The site on this endo-1,4-beta-xylanase posed a mixed chemical problem. Its helices displayed small and hydrophobic side chains among positively charged arginines, while neighboring loops exposed polar backbone. An antibody Fv had to cover the nonpolar patches without stranding the polar groups. All structures and outcomes here were computational predictions, untested by experiment.

Target sequence: AVATGKLSDSQYVGILNREFNSVVAENEMKWDATEPQQGRFSYTGGDRLVSHARATGMSVRGHALLWHAQQPGWAQSLSGSALRNAAINHVTQVATHFRGQIHSWDVVNEAFADGGSGGRRDSNLQRTGNDWIEAAFRAARAADPGAKLC

Starting antibody: VH: QVQLVQSGAEVKKPGASVKVSCKASGYTFTDYFISWVRQAPGQGIEWMGWILPEYGFTNYAQKVQGRVTMTTDRSTSTAYMDLRSLRSDDTAVYYCARPPDFYDKTEGDLDGLAVWGQGTTVTVSS VL: DVVMTQSPLSLPVTLGQPASISCRSSQSIVDIRGVIYLNWFQQRPGQSPRRLIYKVSNRASGVPDRFSGSGSGTDFTLKISRVEAEDVGFYYCMQFLRVPYTFGGGTKVEIK

Predicted complex (target, then binder):
Amino acid sequence: AVATGKLSDSQYVGILNREFNSVVAENEMKWDATEPQQGRFSYTGGDRLVSHARATGMSVRGHALLWHAQQPGWAQSLSGSALRNAAINHVTQVATHFRGQIHSWDVVNEAFADGGSGGRRDSNLQRTGNDWIEAAFRAARAADPGAKLC
Amino acid sequence: QVQLVQSGAEVKKPGASVKVSCKASGYTFTDYFISWVRQAPGQGIEWMGWILPEYGFTNYAQKVQGRVTMTTDRSTSTAYMDLRSLRSDDTAVYYCARPPDFYDKTEGDLDGLAVWGQGTTVTVSS
Amino acid sequence: DVVMTQSPLSLPVTLGQPASISCRSSQSIVDIRGVIYLNWFQQRPGQSPRRLIYKVSNRASGVPDRFSGSGSGTDFTLKISRVEAEDVGFYYCMQFLRVPYTFGGGTKVEIK
């Protein structure tokens, strides 16, 4: 992971460029960072990372479009179809913004329970139904056909 | 077998609205953006926007922002483009188009307007 | 917006002779994996555009091998090795990396 505030530090950047061929933003591409208010998107940190990766020939891993732990407060207060539509709009708009600049997207994160049983995590996203993961992947595929989806 | 079939020609007066339809067949309608483009007589091609059919999410070109509404009817696999406050310079052939099949490895997974409708001529004159 | 500039605007060609069409983008249309988001379209008189070339150099299904594409960076070329009567029409390049998608102004190929 890369903290975008450190991209101005020449020693940090030198190590990054020598040791890695791909980068992941520490926080700047997560749901709460990219859509702090419903329908209002902020890409400053993610754009900075992508610009750096493009200038240095590195690939970018987008992390993450949907994640229960990094939902903005406004999304945490939604349920049902309102939440599902807001989530899929988020995937669509963010993946469109970064189209062609992301090698792989983590479309969903931590959708399954800890501890190895493999069951679905009980989250407000899961409570919208069983198809939210598939819907998110379909939206990401449409928005950025060239990205690998994880 | 993928086809996009558009509605017939329209003649409108300035200030009116037009709604062009694009019926899709031969694929899963909700998997792909539908783009709309237009071509004025003797002119190049202008992209107007796209719609993601499953949820109706859109992106519009700035030039038509505020005058265009794109919608879909998933039950009939039909996309619509509604252009309001028509002006004489909106006279054009309007096309819908979609990307190549994501699952066909021979053409890859790019969104490049692989399939086009036959076009709908819209004439705006007094 | 990414501006696509084509030249020439009009290209009269003798049957059987080669034709070459240039397209330039105002900014990079290359993704981080090196994929270039440039397609070429043919529009015959009275018809819808059809895709000829995708990703710079790949012929779409059913496109004759006399059509080829090349280029790198921001400069791209469509070539017809031997122009036939059926090749008359307009040719457009398009970038589709950035929304809005943008087309070149078109090149009219005609037989002289």
């Amino acid at each position: 992971a890369v903290a975008t505030g450190k991209l101005s530090d020449s020693q940090y950047v030198g190590i990054l460029n020598r040791e890695f061929n791909s980068v992941v933003a520490e926080n700047e591409m997560k749901w709460d960072a990219t859509e702090p208010q419903q329908g209002r998107f902020s890409y400053t940190g993610g754009d900075r990372l992508v610009s750096h990766a493009r200038a240095t020939g590195m690939s970018v891993r987008g992390h993450a479009l949907l994640w229960h732990a990094q939902q903005p407060g406004w999304a945490q207060s939604l349920s049902g179809s309102a939440l599902r539509n807001a989530a899929i709009n988020h995937v669509t708009q963010v993946a469109t913004h970064f189209r062609g600049q992301i090698h792989s997207w983590d479309v969903v994160n931590e959708a399954f329970a800890d501890g190895g049983s493999g069951g679905r995590r009980d989250s407000n996203l899961q409570r919208t139904g069983n198809d939210w993961i598939e819907a998110a992947f379909r939206a990401a595929r449409a928005a950025d056909p060239g990205a690998k989806l994880c | 077998q993928v086809q996009l079939v558009q509605s017939g020609a329209e003649v409108k007066k300035p200030g009116a609205s037009v709604k062009v339809s694009c019926k899709a067949s031969g694929y899963t309608f909700t998997d792909y953006f539908i783009s709309w483009v237009r071509q004025a007589p003797g002119q190049g091609i202008e992209w107007m926007g796209w719609i993601l059919p499953e949820y109706g999410f859109t992106n519009y070109a700035q030039k038509v922002q505020g005058r265009v509404t794109m919608t879909t009817d998933r039950s009939t696999s039909t996309a619509y483009m509604d252009l309001r406050s028509l002006r004489s310079d909106d006279t054009a052939v309007y096309y819908c188009a979609r990307p190549p099949d994501f699952y066909d490895k021979t053409e890859g997974d790019l969104d490049g307007l692989a399939v086009w409708g036959q076009g709908t001529t819209v004439t705006v004159s007094s | 917006d990414v501006v696509m500039t084509q030249s020439p605007l009009s290209l009269p060609v003798t049957l059987g002779q080669p034709a070459s069409i240039s397209c330039r983008s105002s900014q990079s249309i290359v993704d981080i994996r090196g994929v270039i988001y440039l397609n070429w379209f043919q529009q015959r008189p009275g018809q819808s555009p059809r895709r000829l070339i995708y990703k710079v150099s790949n012929r779409a299904s059913g496109v004759p091998d006399r059509f080829s594409g090349s280029g790198s960076g921001t400069d791209f070329t469509l070539k017809i090795s031997r122009v036939e009567a059926e090749d008359v029409g307009f040719y457009y390049c398009m970038q589709f990396l950035r929304v809005p998608y943008t087309f070149g102004g078109g090149t009219k190929v005609e037989i002289k």

Numbering is sequential along each chain, and antibody residues are labeled heavy or light. Each variant was made from the baseline, the best design so far.

## Variant 1

Heavy F33G + light D31S removed a ring that lay against target T92, A142 and A143, and shortened an aspartate resting on target G100. The predicted verdict was a greatly impaired binder, with no reliable placement on the target. Glycine probably left a gap over the helices, though the serine may have contributed. The starting design remained the baseline.

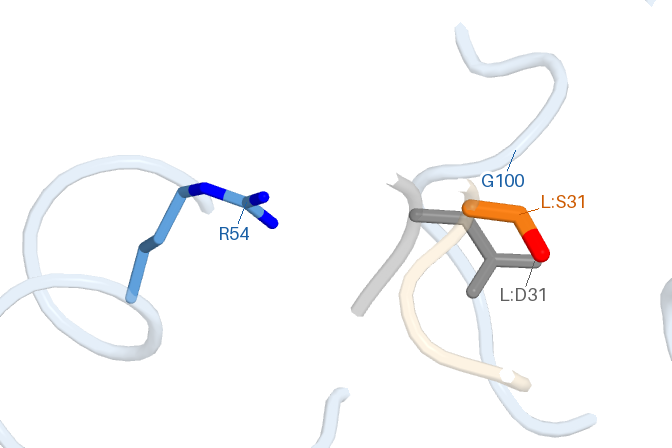
Light D31S is shown near target R54 and G100, with the old side chain gray, the new one orange and target residues blue. Only one of the repeated predictions is pictured each time, with dashes for its possible hydrogen bonds; the text follows the consensus of the predictions, so the two can differ.

## Variant 2

Heavy F57E + light S28D introduced acids where the phenylalanine had covered target I88 and N89 and the serine had grazed target R54. Predicted affinity was far lower than the baseline's, and the binding geometry was uncertain. Placing a carboxylate against isoleucine was a plausible cost, since charged groups give up their water reluctantly.

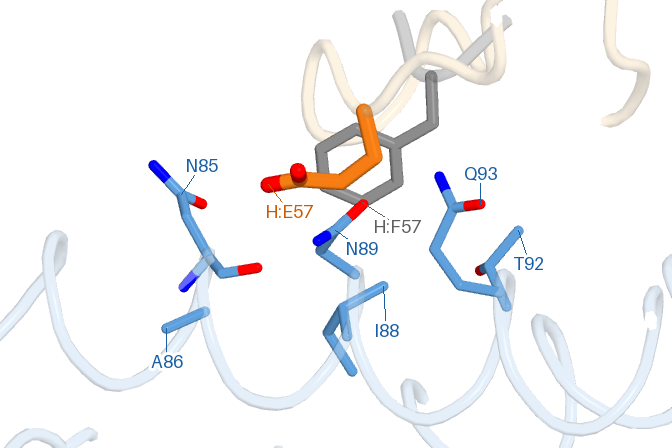
Heavy F57E is shown with target I88, N89 and T92.

## Variant 3

Heavy T30F+F57E paired the same glutamate with a ring in place of a threonine that skimmed target R138. Binding-wise, the variant was predicted to be severely impaired, and its contacts could not be assigned. The repeated loss cast suspicion on heavy F57E, although that mutation was never tested alone.

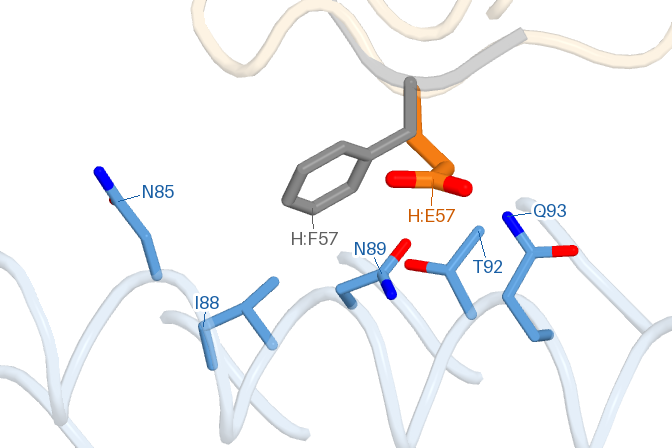
Heavy F57E is overlaid on the earlier design's pose, near target I88, N89 and T92.

## Variant 4

Heavy L52V + light I32R trimmed a leucine touching target A139 and replaced an isoleucine nestled among target R54, S59, Q101 and H103. The isoleucine's backbone also hydrogen-bonded to that of target G100. Carrying these mutations, the antibody was expected to bind less well than the baseline. No dependable arrangement emerged, but repulsion between the new arginine and target R54, or valine's shorter reach, could have been responsible.

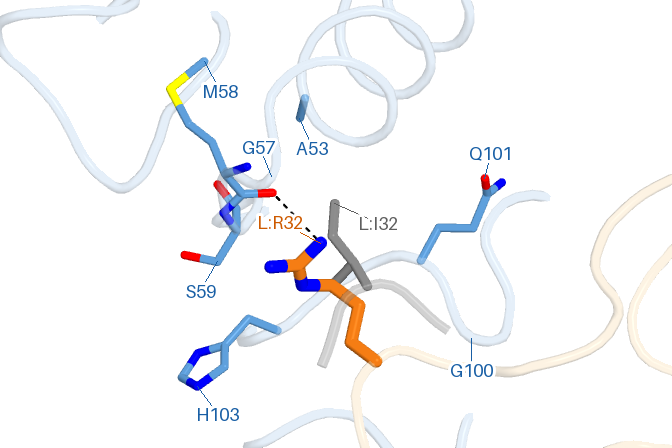
Light I32R is shown among target S59, G100, Q101 and H103.

## Variant 5

Light R33Q+R98F replaced arginines that hydrogen-bonded to the target backbone, the first at G146 and the second at H97 and R99. Here, predicted binding suffered greatly, and the complex was poorly defined. Phenylalanine's side chain cannot donate a hydrogen bond and glutamine reaches less far than arginine, so the hold on these loops may have loosened.

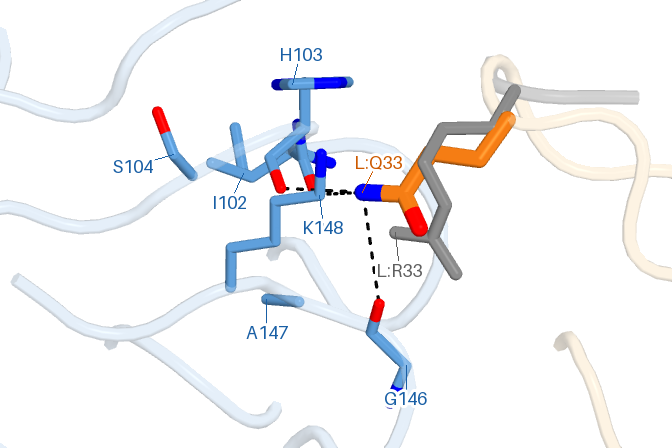
Light R33Q is shown beside target H103, G146 and K148.

## Variant 6

Light D31L+Y37M+R98W changed an aspartate resting on target G100, a tyrosine brushing that glycine, and the arginine bonded to the backbone of target H97 and R99. The computed verdict was a much poorer binder, without a trustworthy geometry. Hydrophobic replacements perhaps suited this exposed backbone badly.

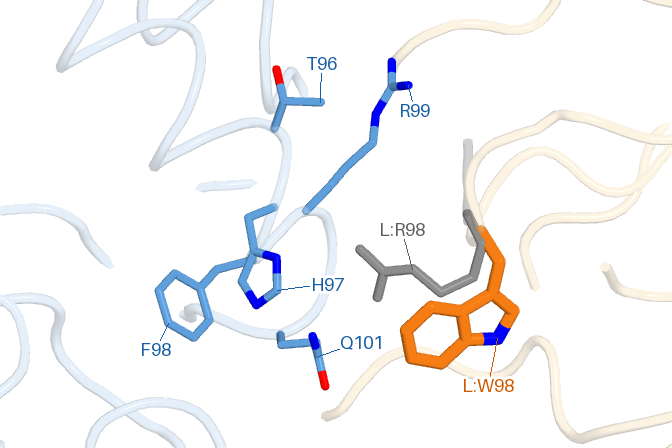
Light R98W is overlaid on the earlier design's pose, near target H97, R99 and Q101.

## Variant 7

Heavy D31E+D109E + light L97R lengthened two acids and added a positive charge. Heavy D31 had formed a salt bridge with target R138, heavy D109 had no consistent partner, and light L97 had leaned on target G100. Modelled affinity fell far below the baseline's, and the new contacts were unresolved. An arginine close to target R99 was one possible cause.

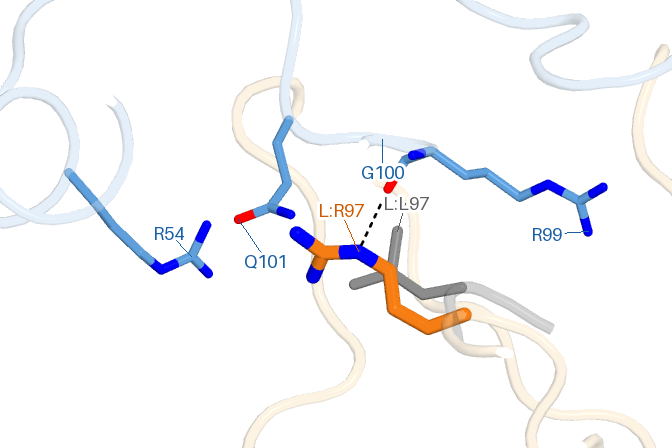
Light L97R is shown with target R54, R99, G100 and Q101.

## Variant 8

Heavy F57I+N59Y+F102Y altered the ring on target I88 and N89, an asparagine grazing target Q93 and T96, and the ring on target R141, A142 and P145. In binding terms, the variant was predicted to be improved, and it became the baseline.

Heavy I57 kept the old partners and added target T92. Heavy Y59 only brushed target Q93, while heavy Y102 retained just target R141. Elsewhere, light R33 gained a hydrogen bond to the backbone of target H103, and heavy D111 lost its salt bridge to target R99. Isoleucine, unlike glutamate, plausibly preserved a nonpolar fit against the helix, but no single mutation could be credited.

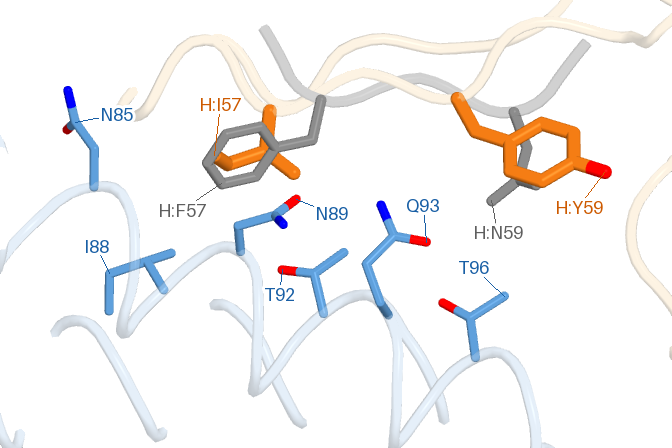
Heavy F57I+N59Y is shown along target I88, N89, T92, Q93 and T96.

## Variant 9

Light F96I+Y101N replaced aromatic residues that hydrogen-bonded to target R99, the phenylalanine through its backbone. With this pair, the antibody was predicted to bind more weakly than the baseline. Light I96 scarcely reached the arginine, light N101 had no stable contact, and light L97 stopped packing against it. Heavy D111 regained its salt bridge, which apparently could not replace the lost enclosure of target R99.

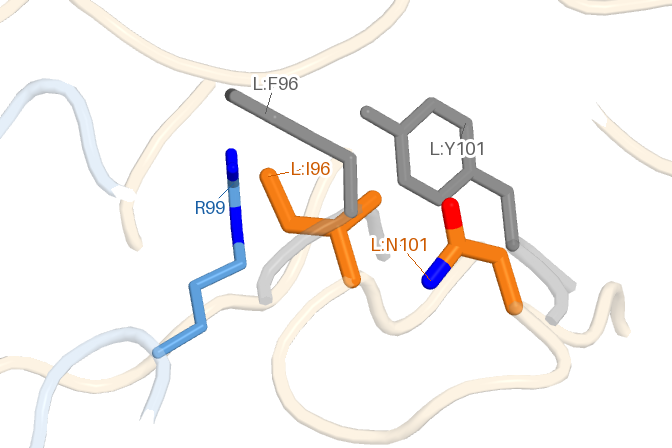
Light F96I+Y101N is shown around target R99.

## Variant 10

Heavy Y55F+L110D + light R33N changed a tyrosine lying on target I88 and A135, a leucine skimming target P145 and G146, and the arginine bonded to the backbone of target H103 and G146. Computed binding suffered heavily, with no credible docking. The missing hydroxyl, the acid beside proline and the shorter hydrogen-bond donor were all possible causes.

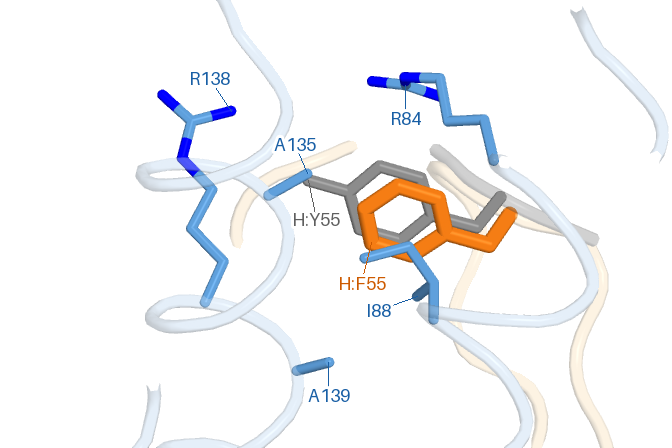
Heavy Y55F is shown near target R84, I88, A135 and R138.

## Variant 11

Heavy T58Y + light R33H enlarged a threonine at the edge of target Q93 and exchanged the same backbone-binding arginine for histidine. The predicted verdict was an improved binder, and both mutations entered the baseline.

Heavy Y58 merely grazed target T92, and light H33 kept only the hydrogen bond to target G146. However, the backbone of heavy T30 now bonded to target R138, heavy L52 lay against that arginine, and heavy W50 reached target A142. Some packing on target I88, N89 and R99 disappeared. The benefit may therefore have come indirectly, through a resettling of the interface.

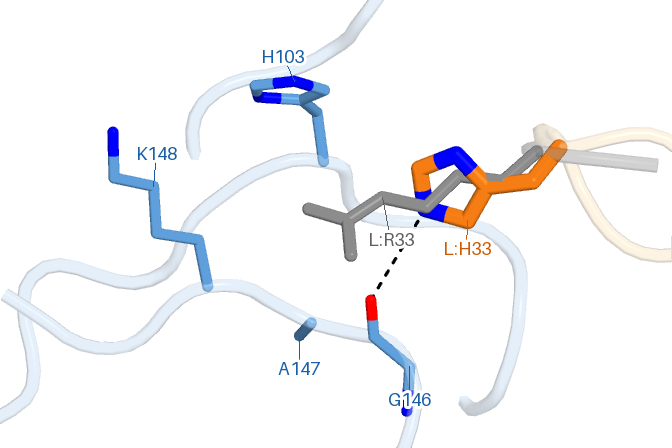
Light R33H is shown with target H103, G146, A147 and K148.

## Variant 12

Heavy Y55M+Y59T removed two rings. By now, heavy Y55 lay across target D131, E134, A135 and R138, hydrogen-bonding to target E134 and, through its backbone, to target R84. Heavy Y59 covered target T92, Q93 and T96. Expected affinity was far lower than the baseline's.

Heavy M55 held only target A135, and heavy T59 hardly reached target Q93. Heavy T30 and W50 also lost contacts, although heavy D31 and I57 gained some. The broad tyrosine rings had probably covered the helices in a way the replacements could not.

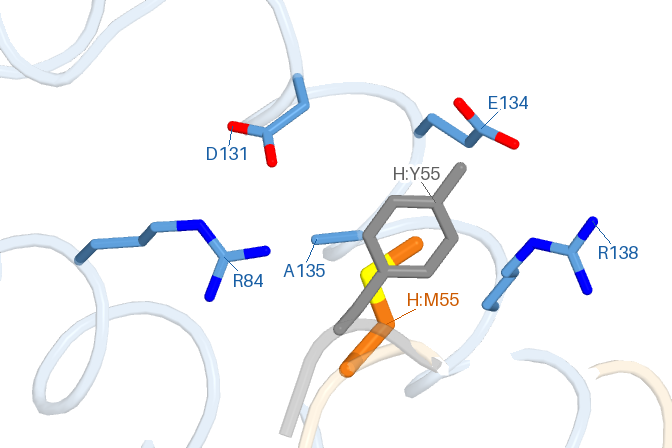
Heavy Y55M is shown among target R84, D131, E134, A135 and R138.

## Variant 13

Heavy F33W + light S28R+R98S enlarged the ring on target A142 and changed two marginal residues, a serine near target R54 and an arginine near target R99 and Q101. Binding-wise, the variant was modelled as impaired. Heavy W33 still rested on target A142, while neither new light residue made a lasting contact. These small differences did not clearly explain the loss.

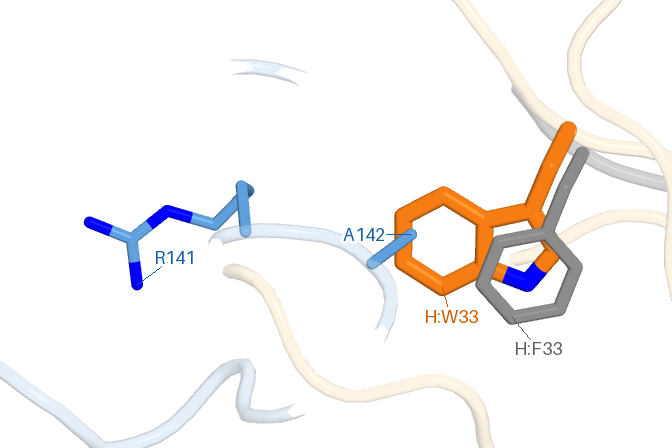
Heavy F33W is shown beside target R141 and A142.

## Variant 14

Heavy L110F + light L97G+Y101H replaced a leucine on target P145 and two residues hydrogen-bonded to target R99, light L97 through its backbone. Carrying these changes, the antibody was expected to bind less well than the baseline. Heavy F110 settled on target R141, and light G97 and H101 made only glancing contact with target R99. Heavy E54 lost its salt bridge to target R138, and light I32 its packing on target G100. As in variant 9, releasing target R99 was a likely cost.

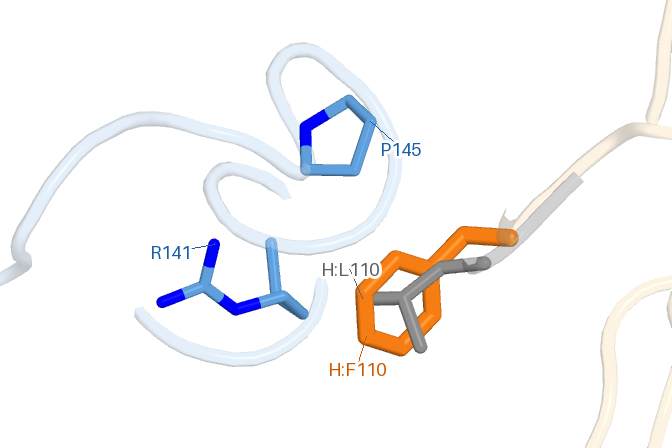
Heavy L110F is shown with target R141 and P145.

## Variant 15

Heavy F33K + light H33R replaced the ring on target A142 with lysine and restored arginine where histidine had bonded to the backbone of target G146. For this pair, predicted binding improved, and both mutations were kept.

Heavy K33 lay against target A142 and hydrogen-bonded to its backbone, despite the nearby positive charge of target R99. Light R33 rested on target G146, while heavy I57 and L110 lost packing on target A135 and P145, respectively. Lysine may have offered both a nonpolar stem and a well-placed donor, though its effect was not separated from the reversion.

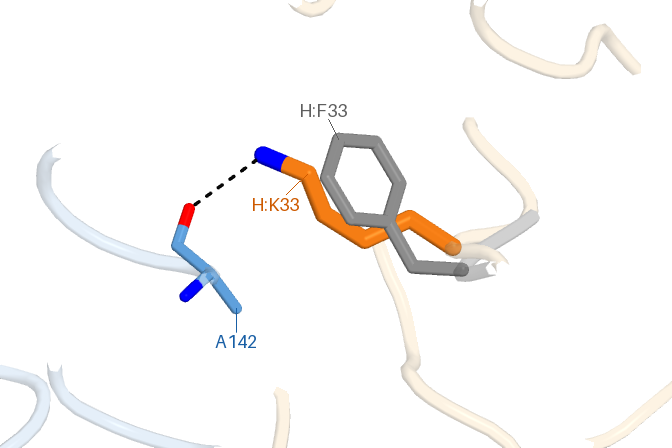
Heavy F33K is shown next to target A142.

## What the predictions favored

Variant 15 was the best design, predicted to bind far better than the start. It carried heavy F33K+F57I+T58Y+N59Y+F102Y with the original light chain.

Final antibody: VH: QVQLVQSGAEVKKPGASVKVSCKASGYTFTDYKISWVRQAPGQGIEWMGWILPEYGIYYYAQKVQGRVTMTTDRSTSTAYMDLRSLRSDDTAVYYCARPPDYYDKTEGDLDGLAVWGQGTTVTVSS VL: DVVMTQSPLSLPVTLGQPASISCRSSQSIVDIRGVIYLNWFQQRPGQSPRRLIYKVSNRASGVPDRFSGSGSGTDFTLKISRVEAEDVGFYYCMQFLRVPYTFGGGTKVEIK

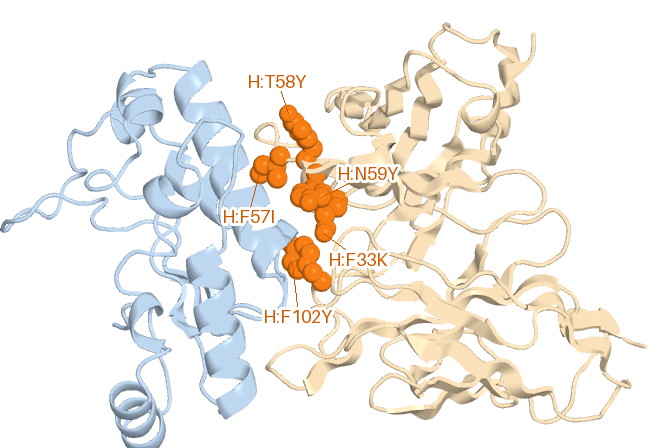
The final complex is shown with the target pale blue, the binder pale orange and side chains differing from the start as orange spheres.

Because mutations always came in groups, individual preferences remained inferences. On the helices, the predictions favored broad aromatics at heavy W50, Y55 and Y59 and nonpolar side chains at heavy L52 and I57, with heavy E54 pairing with target R138. Heavy position 33 fared best with lysine, which met target A142 through both packing and hydrogen bonding.

On the loops, they favored surrounding target R99 with light F96, L97, R98 and Y101 and the acidic heavy D111. Light I32 matched its backbone to target G100, and arginine or histidine at light position 33 reached target G146.

The predictions argued against an acid at heavy 57, glycine at heavy 33, giving up the tyrosines at heavy 55 and 59, adding arginine at light 32 or 97, placing aromatics at light 98, and shrinking the side chains around target R99.